# A nanobody against an archaeal helix-turn-helix protein

The target is a helix-turn-helix type 11 domain-containing protein from unclassified Candidatus Bathyarchaeota, possibly just one domain of it: MSTAKLKKDVLKHLQAKPLSLAELAVVMGLKEKRVFRLLRSLFEGSEIAPLRGPDGARKYRTTTEEEKEAAKKAKEGDEEIDDDEDDEEDE

The starting nanobody, numbered sequentially along its chain, is: QVQLQESGGGLVQPGGSLRLSCAASGFTISTAAMGWFRQAPGKEREFVAASSSSRGSTNYADSVKGRFTISTDNAKNTVYLQMNSLNSGDTAVYYCAADIFSGGLYPDDDYWSYWGQGTQVTVSS

A model of the two together, with the target as the first chain:
Amino acid sequence: MSTAKLKKDVLKHLQAKPLSLAELAVVMGLKEKRVFRLLRSLFEGSEIAPLRGPDGARKYRTTTEEEKEAAKKAKEGDEEIDDDEDDEEDE
Amino acid sequence: QVQLQESGGGLVQPGGSLRLSCAASGFTISTAAMGWFRQAPGKEREFVAASSSSRGSTNYADSVKGRFTISTDNAKNTVYLQMNSLNSGDTAVYYCAADIFSGGLYPDDDYWSYWGQGTQVTVSS
């Protein structure tokens, strides 16, 4: 019902394993557009990050505490740290 | 910061061709879905075409299938829309859009987070 509760449910599912938009929609019993908005909000809050799936389809994972801390430092403005190195390690 | 810049719009005669370009910065188009939408005066913005390099797939609106082709040049970080057999119904402002989050080829413009300023295409009668 509430957006905050649905976001927690998304994170709970993603903590178990990475899932795509379509997979989350099925598991949660929600329309893809609604799940898309939840994921976008979580992404903007640095709570999730994308993964490249085996067929090029995008999956999502929860972010690490290090990633959350890096995002906080970037917002402080003393040093410009724009680093998200997880994607570079997928080669 | 993500930016999209369209170019290549203009005036063209019916039956003519035009190629639109959209230069992207702030992300790599090979990891995104890239799309084209258009808006004619007094009408809602409508889907034209989308592609995903990572999925090797495209999606076209029925009204442009066989006439329009979306393509990319990953080295230039640029997406194109080749428009052939143009008619007056194609007159509109054309917008480039990007979905860097899901990578889906959705016809619904709510799925697209980043937009260019638009380029005018006018098919003269």

The site on the target spans helices, which carry Lys33, Phe36, Leu39, Arg40 and Phe43, and strands, which carry Arg52, Arg58 and Tyr60. It mixes hydrophobic surface with positive charge. All structures and binding effects here are model predictions, so experiments might show something different.

## CDR2, CDR3 and the target's helical face

Problem: What do Ser54Thr in CDR2 and Phe101Tyr and Ser102Tyr in CDR3 do together?

Solution: Predicted binding is weaker. Originally, the binder's Ser54 grazes target Arg52, Phe101 nestles among the helical residues, and Ser102 rests on target Phe36. The mutant has no reliable placement, and no single mutation can be blamed from this result.

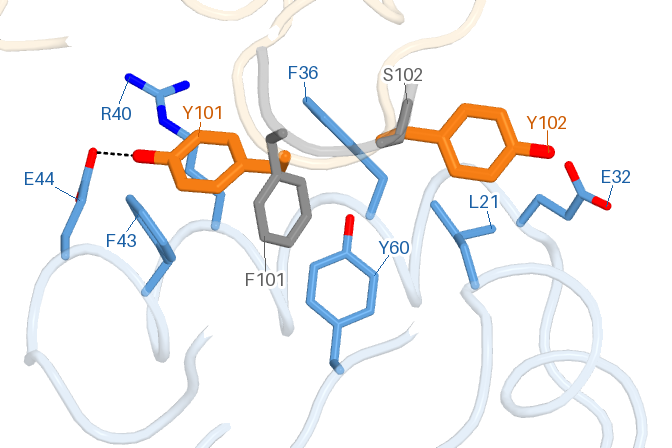
Phe101Tyr and Ser102Tyr near target Phe36, Arg40, Phe43 and Tyr60, with old side chains gray, new ones orange and target residues blue. Throughout, dashed lines are the polar contacts of just the one model drawn; some don't hold up in repeat predictions, and the text doesn't count them.

Problem: How does Asp108Tyr in CDR3 fare?

Solution: The predicted effect is negative. The aspartate forms a salt bridge with target Lys33, which neutral tyrosine cannot do. That loss may explain why the binding position becomes uncertain.

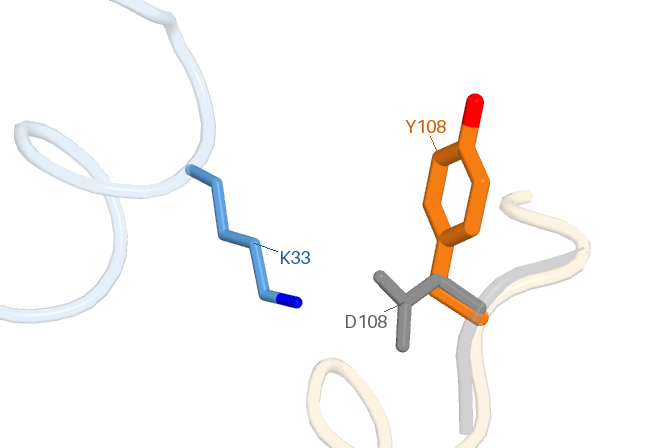
Asp108Tyr laid onto the earlier design's pose, beside target Lys33.

Problem: What follows from Phe101Asp?

Solution: It is computed to be unfavorable. The phenylalanine lies against target Phe36, Leu39, Arg40, Phe43 and Tyr60, while its backbone hydrogen-bonds to target Arg58. The mutant cannot be placed with confidence, probably because a short, charged side chain suits this largely hydrophobic patch poorly.

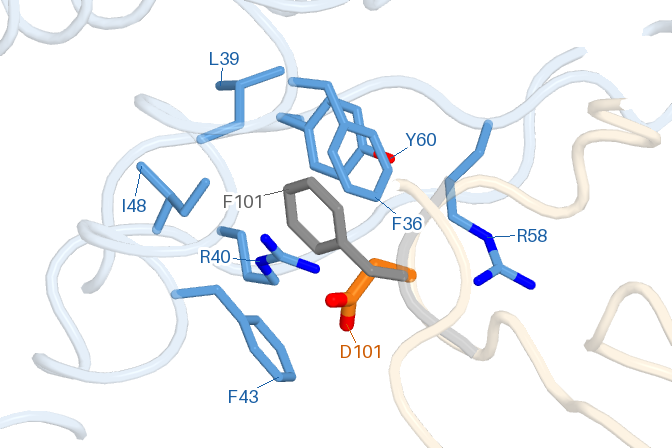
Phe101Asp laid onto the earlier design's pose, among target Phe36, Leu39, Phe43 and Tyr60.

Problem: And Phe101Tyr by itself?

Solution: Predicted binding weakens, and no dependable arrangement emerges. Tyrosine keeps the ring but adds a hydroxyl, which may lack room or a partner in the same patch.

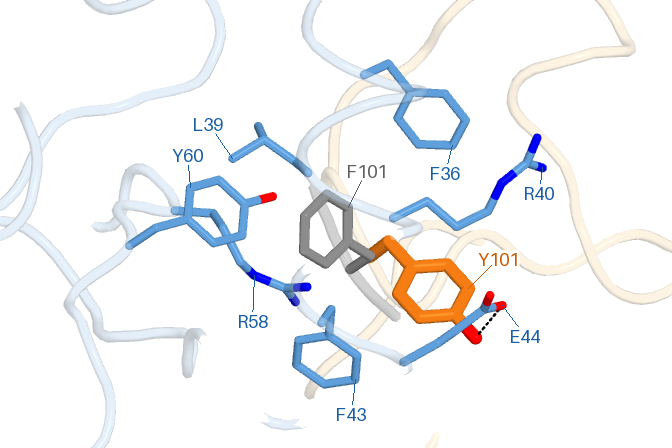
Phe101Tyr with target Phe36, Leu39, Arg40 and Phe43.

## CDR1 and the middle of CDR3

Problem: What does Ala32Val do in CDR1?

Solution: Its predicted effect is negative. The alanine has no consistent contact with the target, so contacts do not explain why the mutant's placement is unsure. The starting sequence remains the working design.

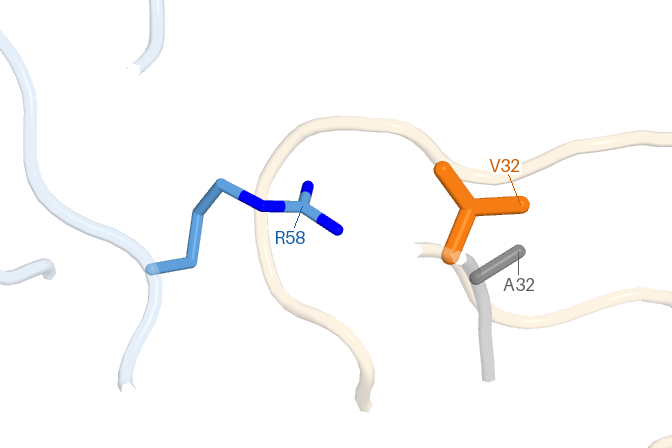
Ala32Val near target Arg58.

Problem: What comes of Ser102Asn?

Solution: Predicted binding is stronger, and this mutant becomes the working design. Like serine, asparagine rests on target Phe36, but it adds a hydrogen bond to target Tyr60 and one through its backbone to target Arg58. The longer amide side chain plausibly reaches a polar partner that serine misses.

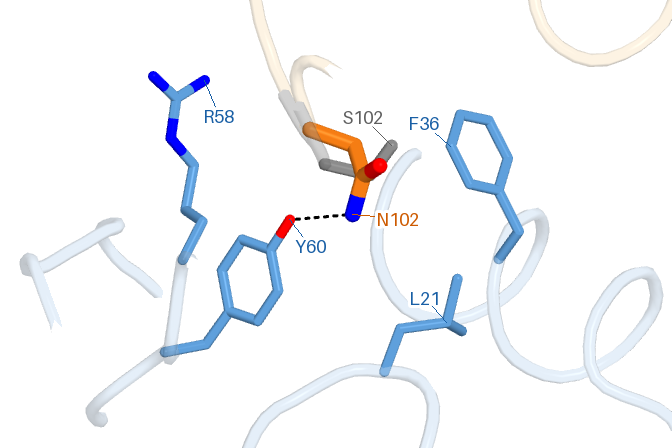
Ser102Asn with target Leu21, Phe36, Arg58 and Tyr60.

Problem: How does Gly104Arg in CDR3 affect this design?

Solution: It is computed to be highly unfavorable. The glycine makes no lasting target contact, yet the mutant has no trustworthy pose. The loop may need glycine's flexibility, or added positive charge may be unwelcome near this basic site.

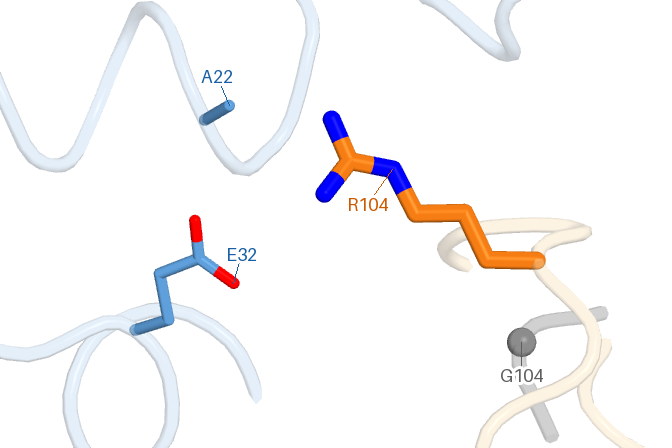
Gly104Arg near target Ala22 and Glu32.

## Around the target's arginines

Problem: What happens with Thr31Ile in CDR1, Ser54Thr in CDR2 and Ser113Glu in CDR3 combined?

Solution: The predicted effect is negative. Beforehand, the binder's Thr31 and Ser54 brush target Arg58 and Arg52 respectively, and its Ser113 hydrogen-bonds to target Arg40. Afterward the binding arrangement is unresolved, and the mutations' separate roles are unknown.

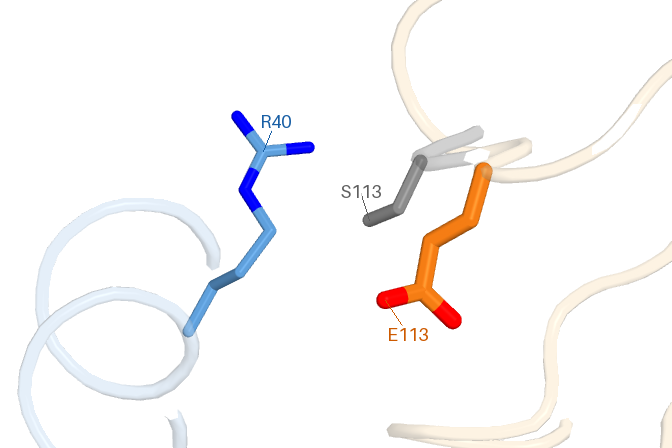
Ser113Glu beside target Arg40.

Problem: What about Ser54Glu?

Solution: Predicted binding is much stronger, so the mutation joins Ser102Asn in the working design. Where serine only skims target Arg52, glutamate lies against it and forms salt bridges with both Arg52 and Arg58. The backbone of binder Ile100 also gains a hydrogen bond to target Arg58. Glutamate's reach and negative charge appear well matched to these arginines.

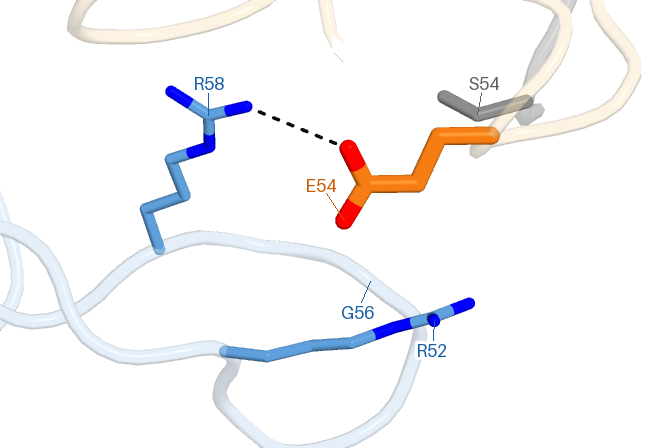
Ser54Glu with target Arg52, Gly56 and Arg58.

## Along CDR3

Problem: How does Gly104Arg behave with Glu54 in place?

Solution: The predicted effect is again strongly negative. Neither glycine nor arginine engages the target steadily, although binder Ser113 picks up a hydrogen bond to target Arg40. The contacts do not account for the decline, so an indirect effect of loop shape or charge remains plausible.

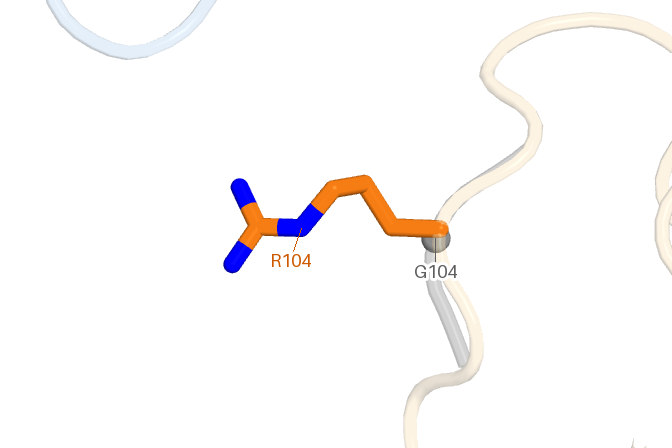
Gly104Arg, with no target residue close enough to be drawn.

Problem: What does Tyr111Trp bring?

Solution: Predicted binding is far weaker. The tyrosine sits against target Lys33 and Phe36, whereas the mutant cannot be positioned reliably. Tryptophan's larger ring system may not fit that space.

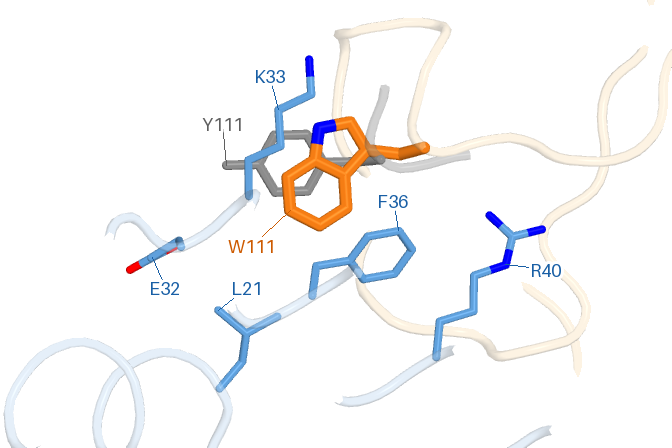
Tyr111Trp near target Lys33, Phe36 and Arg40.

Problem: How does Ser113Leu fare?

Solution: It is computed to be very unfavorable. Serine lightly touches target Arg40 and Glu44, while leucine makes fuller contact with target Phe36 and Arg40. That added packing leaves the result unexplained: more contact need not mean a better design.

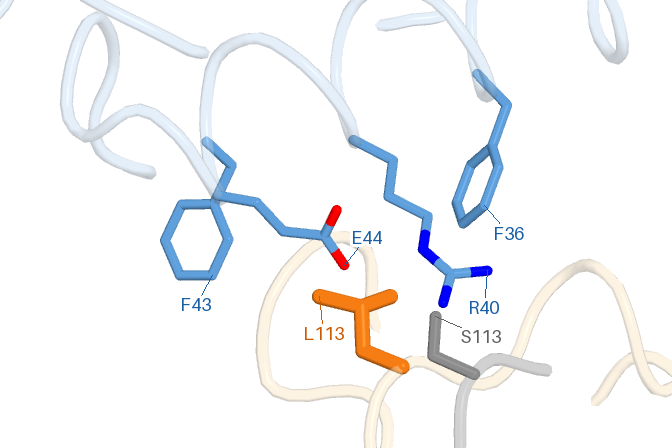
Ser113Leu with target Phe36, Arg40, Phe43 and Glu44.

Problem: What is the effect of Phe101Leu?

Solution: Predicted binding is much weaker. Leucine keeps the same neighbors in the hydrophobic patch and the backbone hydrogen bonds to target Arg58 and Tyr60, and binder Ser113 gains a hydrogen bond to target Arg40. The contacts offer no clear cause, though the smaller side chain may fill the patch less well in this setting.

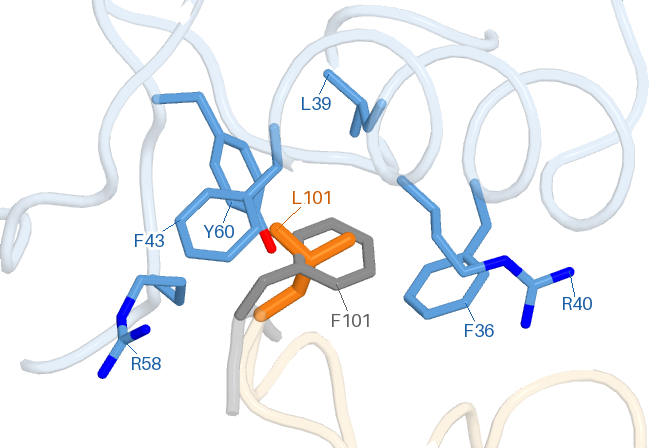
Phe101Leu among target Phe36, Leu39, Phe43 and Tyr60.

Problem: What does Ile100Asn do?

Solution: The predicted effect is negative. The backbone hydrogen bond to target Arg58 survives, but isoleucine's contact with target Phe43 disappears. Leaving that ring less covered may be the cost.

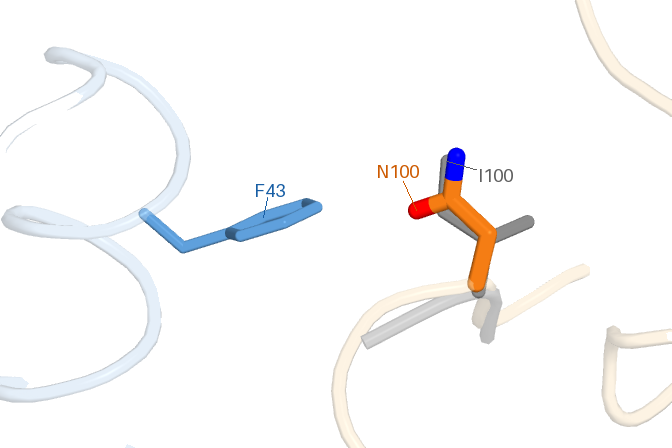
Ile100Asn beside target Phe43.

Problem: What happens when Ile100Asn, Phe101Leu and Ser113Leu are made together?

Solution: The combination is computed to be favorable and becomes the working design, although each mutation alone weakens predicted binding. Binder Asn100 now touches target Phe43, Leu101 keeps the phenylalanine's contacts, and Leu113 reaches target Phe43 as well as Phe36 and Arg40. Binder Tyr111 gains a hydrogen bond to the backbone of target Lys33, while binder Asp110 loses its salt bridge with target Arg37. The new side chains may repack jointly around target Phe43, but none earns the credit alone.

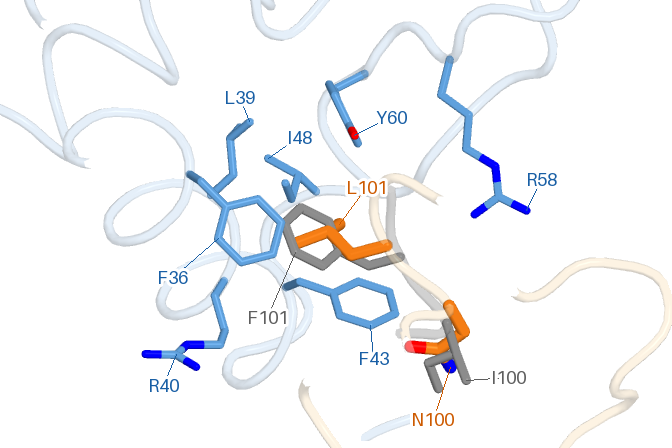
Phe101Leu and Ile100Asn with target Phe36, Leu39, Phe43 and Arg58.

Problem: What follows from Asp108Trp?

Solution: Predicted binding is far weaker, and the mutant's placement is uncertain. Like tyrosine earlier, tryptophan cannot keep aspartate's salt bridge to target Lys33, which suggests that this position needs the charge or cannot take a bulky ring.

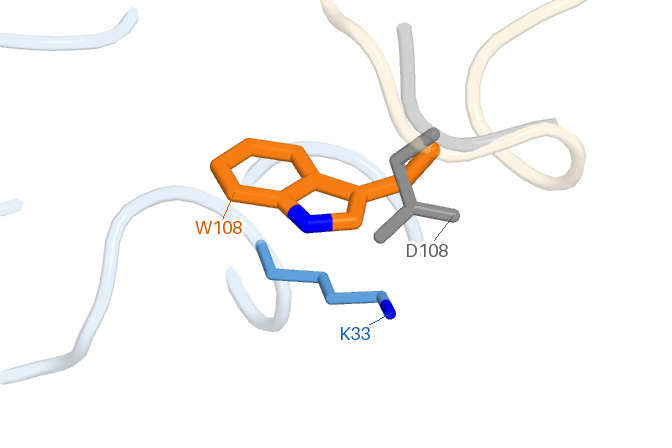
Asp108Trp beside target Lys33.

## The interface as a whole

The best design carries Ser54Glu, Ile100Asn, Phe101Leu, Ser102Asn and Ser113Leu. Its interface is modelled with confidence, and its predicted binding is much stronger than at the start.

Its sequence is: QVQLQESGGGLVQPGGSLRLSCAASGFTISTAAMGWFRQAPGKEREFVAASSSERGSTNYADSVKGRFTISTDNAKNTVYLQMNSLNSGDTAVYYCAADNLNGGLYPDDDYWLYWGQGTQVTVSS

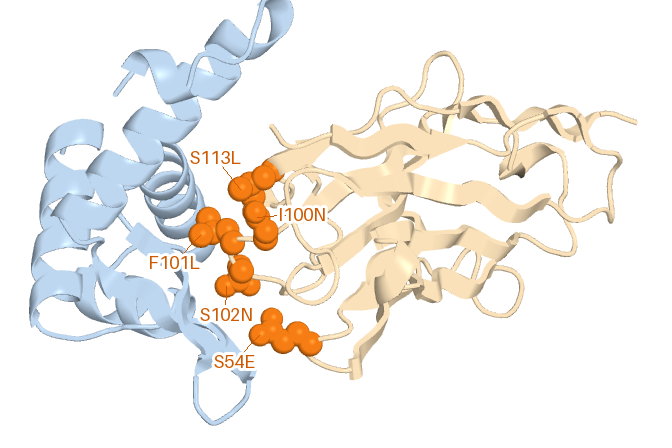
The final complex, with the target pale blue, the binder pale orange and side chains that differ from the start as orange spheres.

The predictions favor a hydrophobic center flanked by acidic residues. Binder position 101 covers the patch around target Phe36, Leu39 and Phe43, using either phenylalanine or leucine accompanied by Asn100 and Leu113. Asparagine at binder position 102 supplies a hydrogen bond to target Tyr60, and the backbones of binder residues 31, 100 and 101 engage target Arg58. At the edges, binder Glu54 pairs with target Arg52 and Arg58, while binder Asp108 and Asp110 pair with target Lys33, with binder Tyr111 alongside.

In the binder, the predictions disfavor aspartate or tyrosine at 101, aromatic rings at 108, tryptophan at 111, valine at 32 and arginine at 104. They favor the mutations at 100, 101 and 113 as a set, but none of them singly.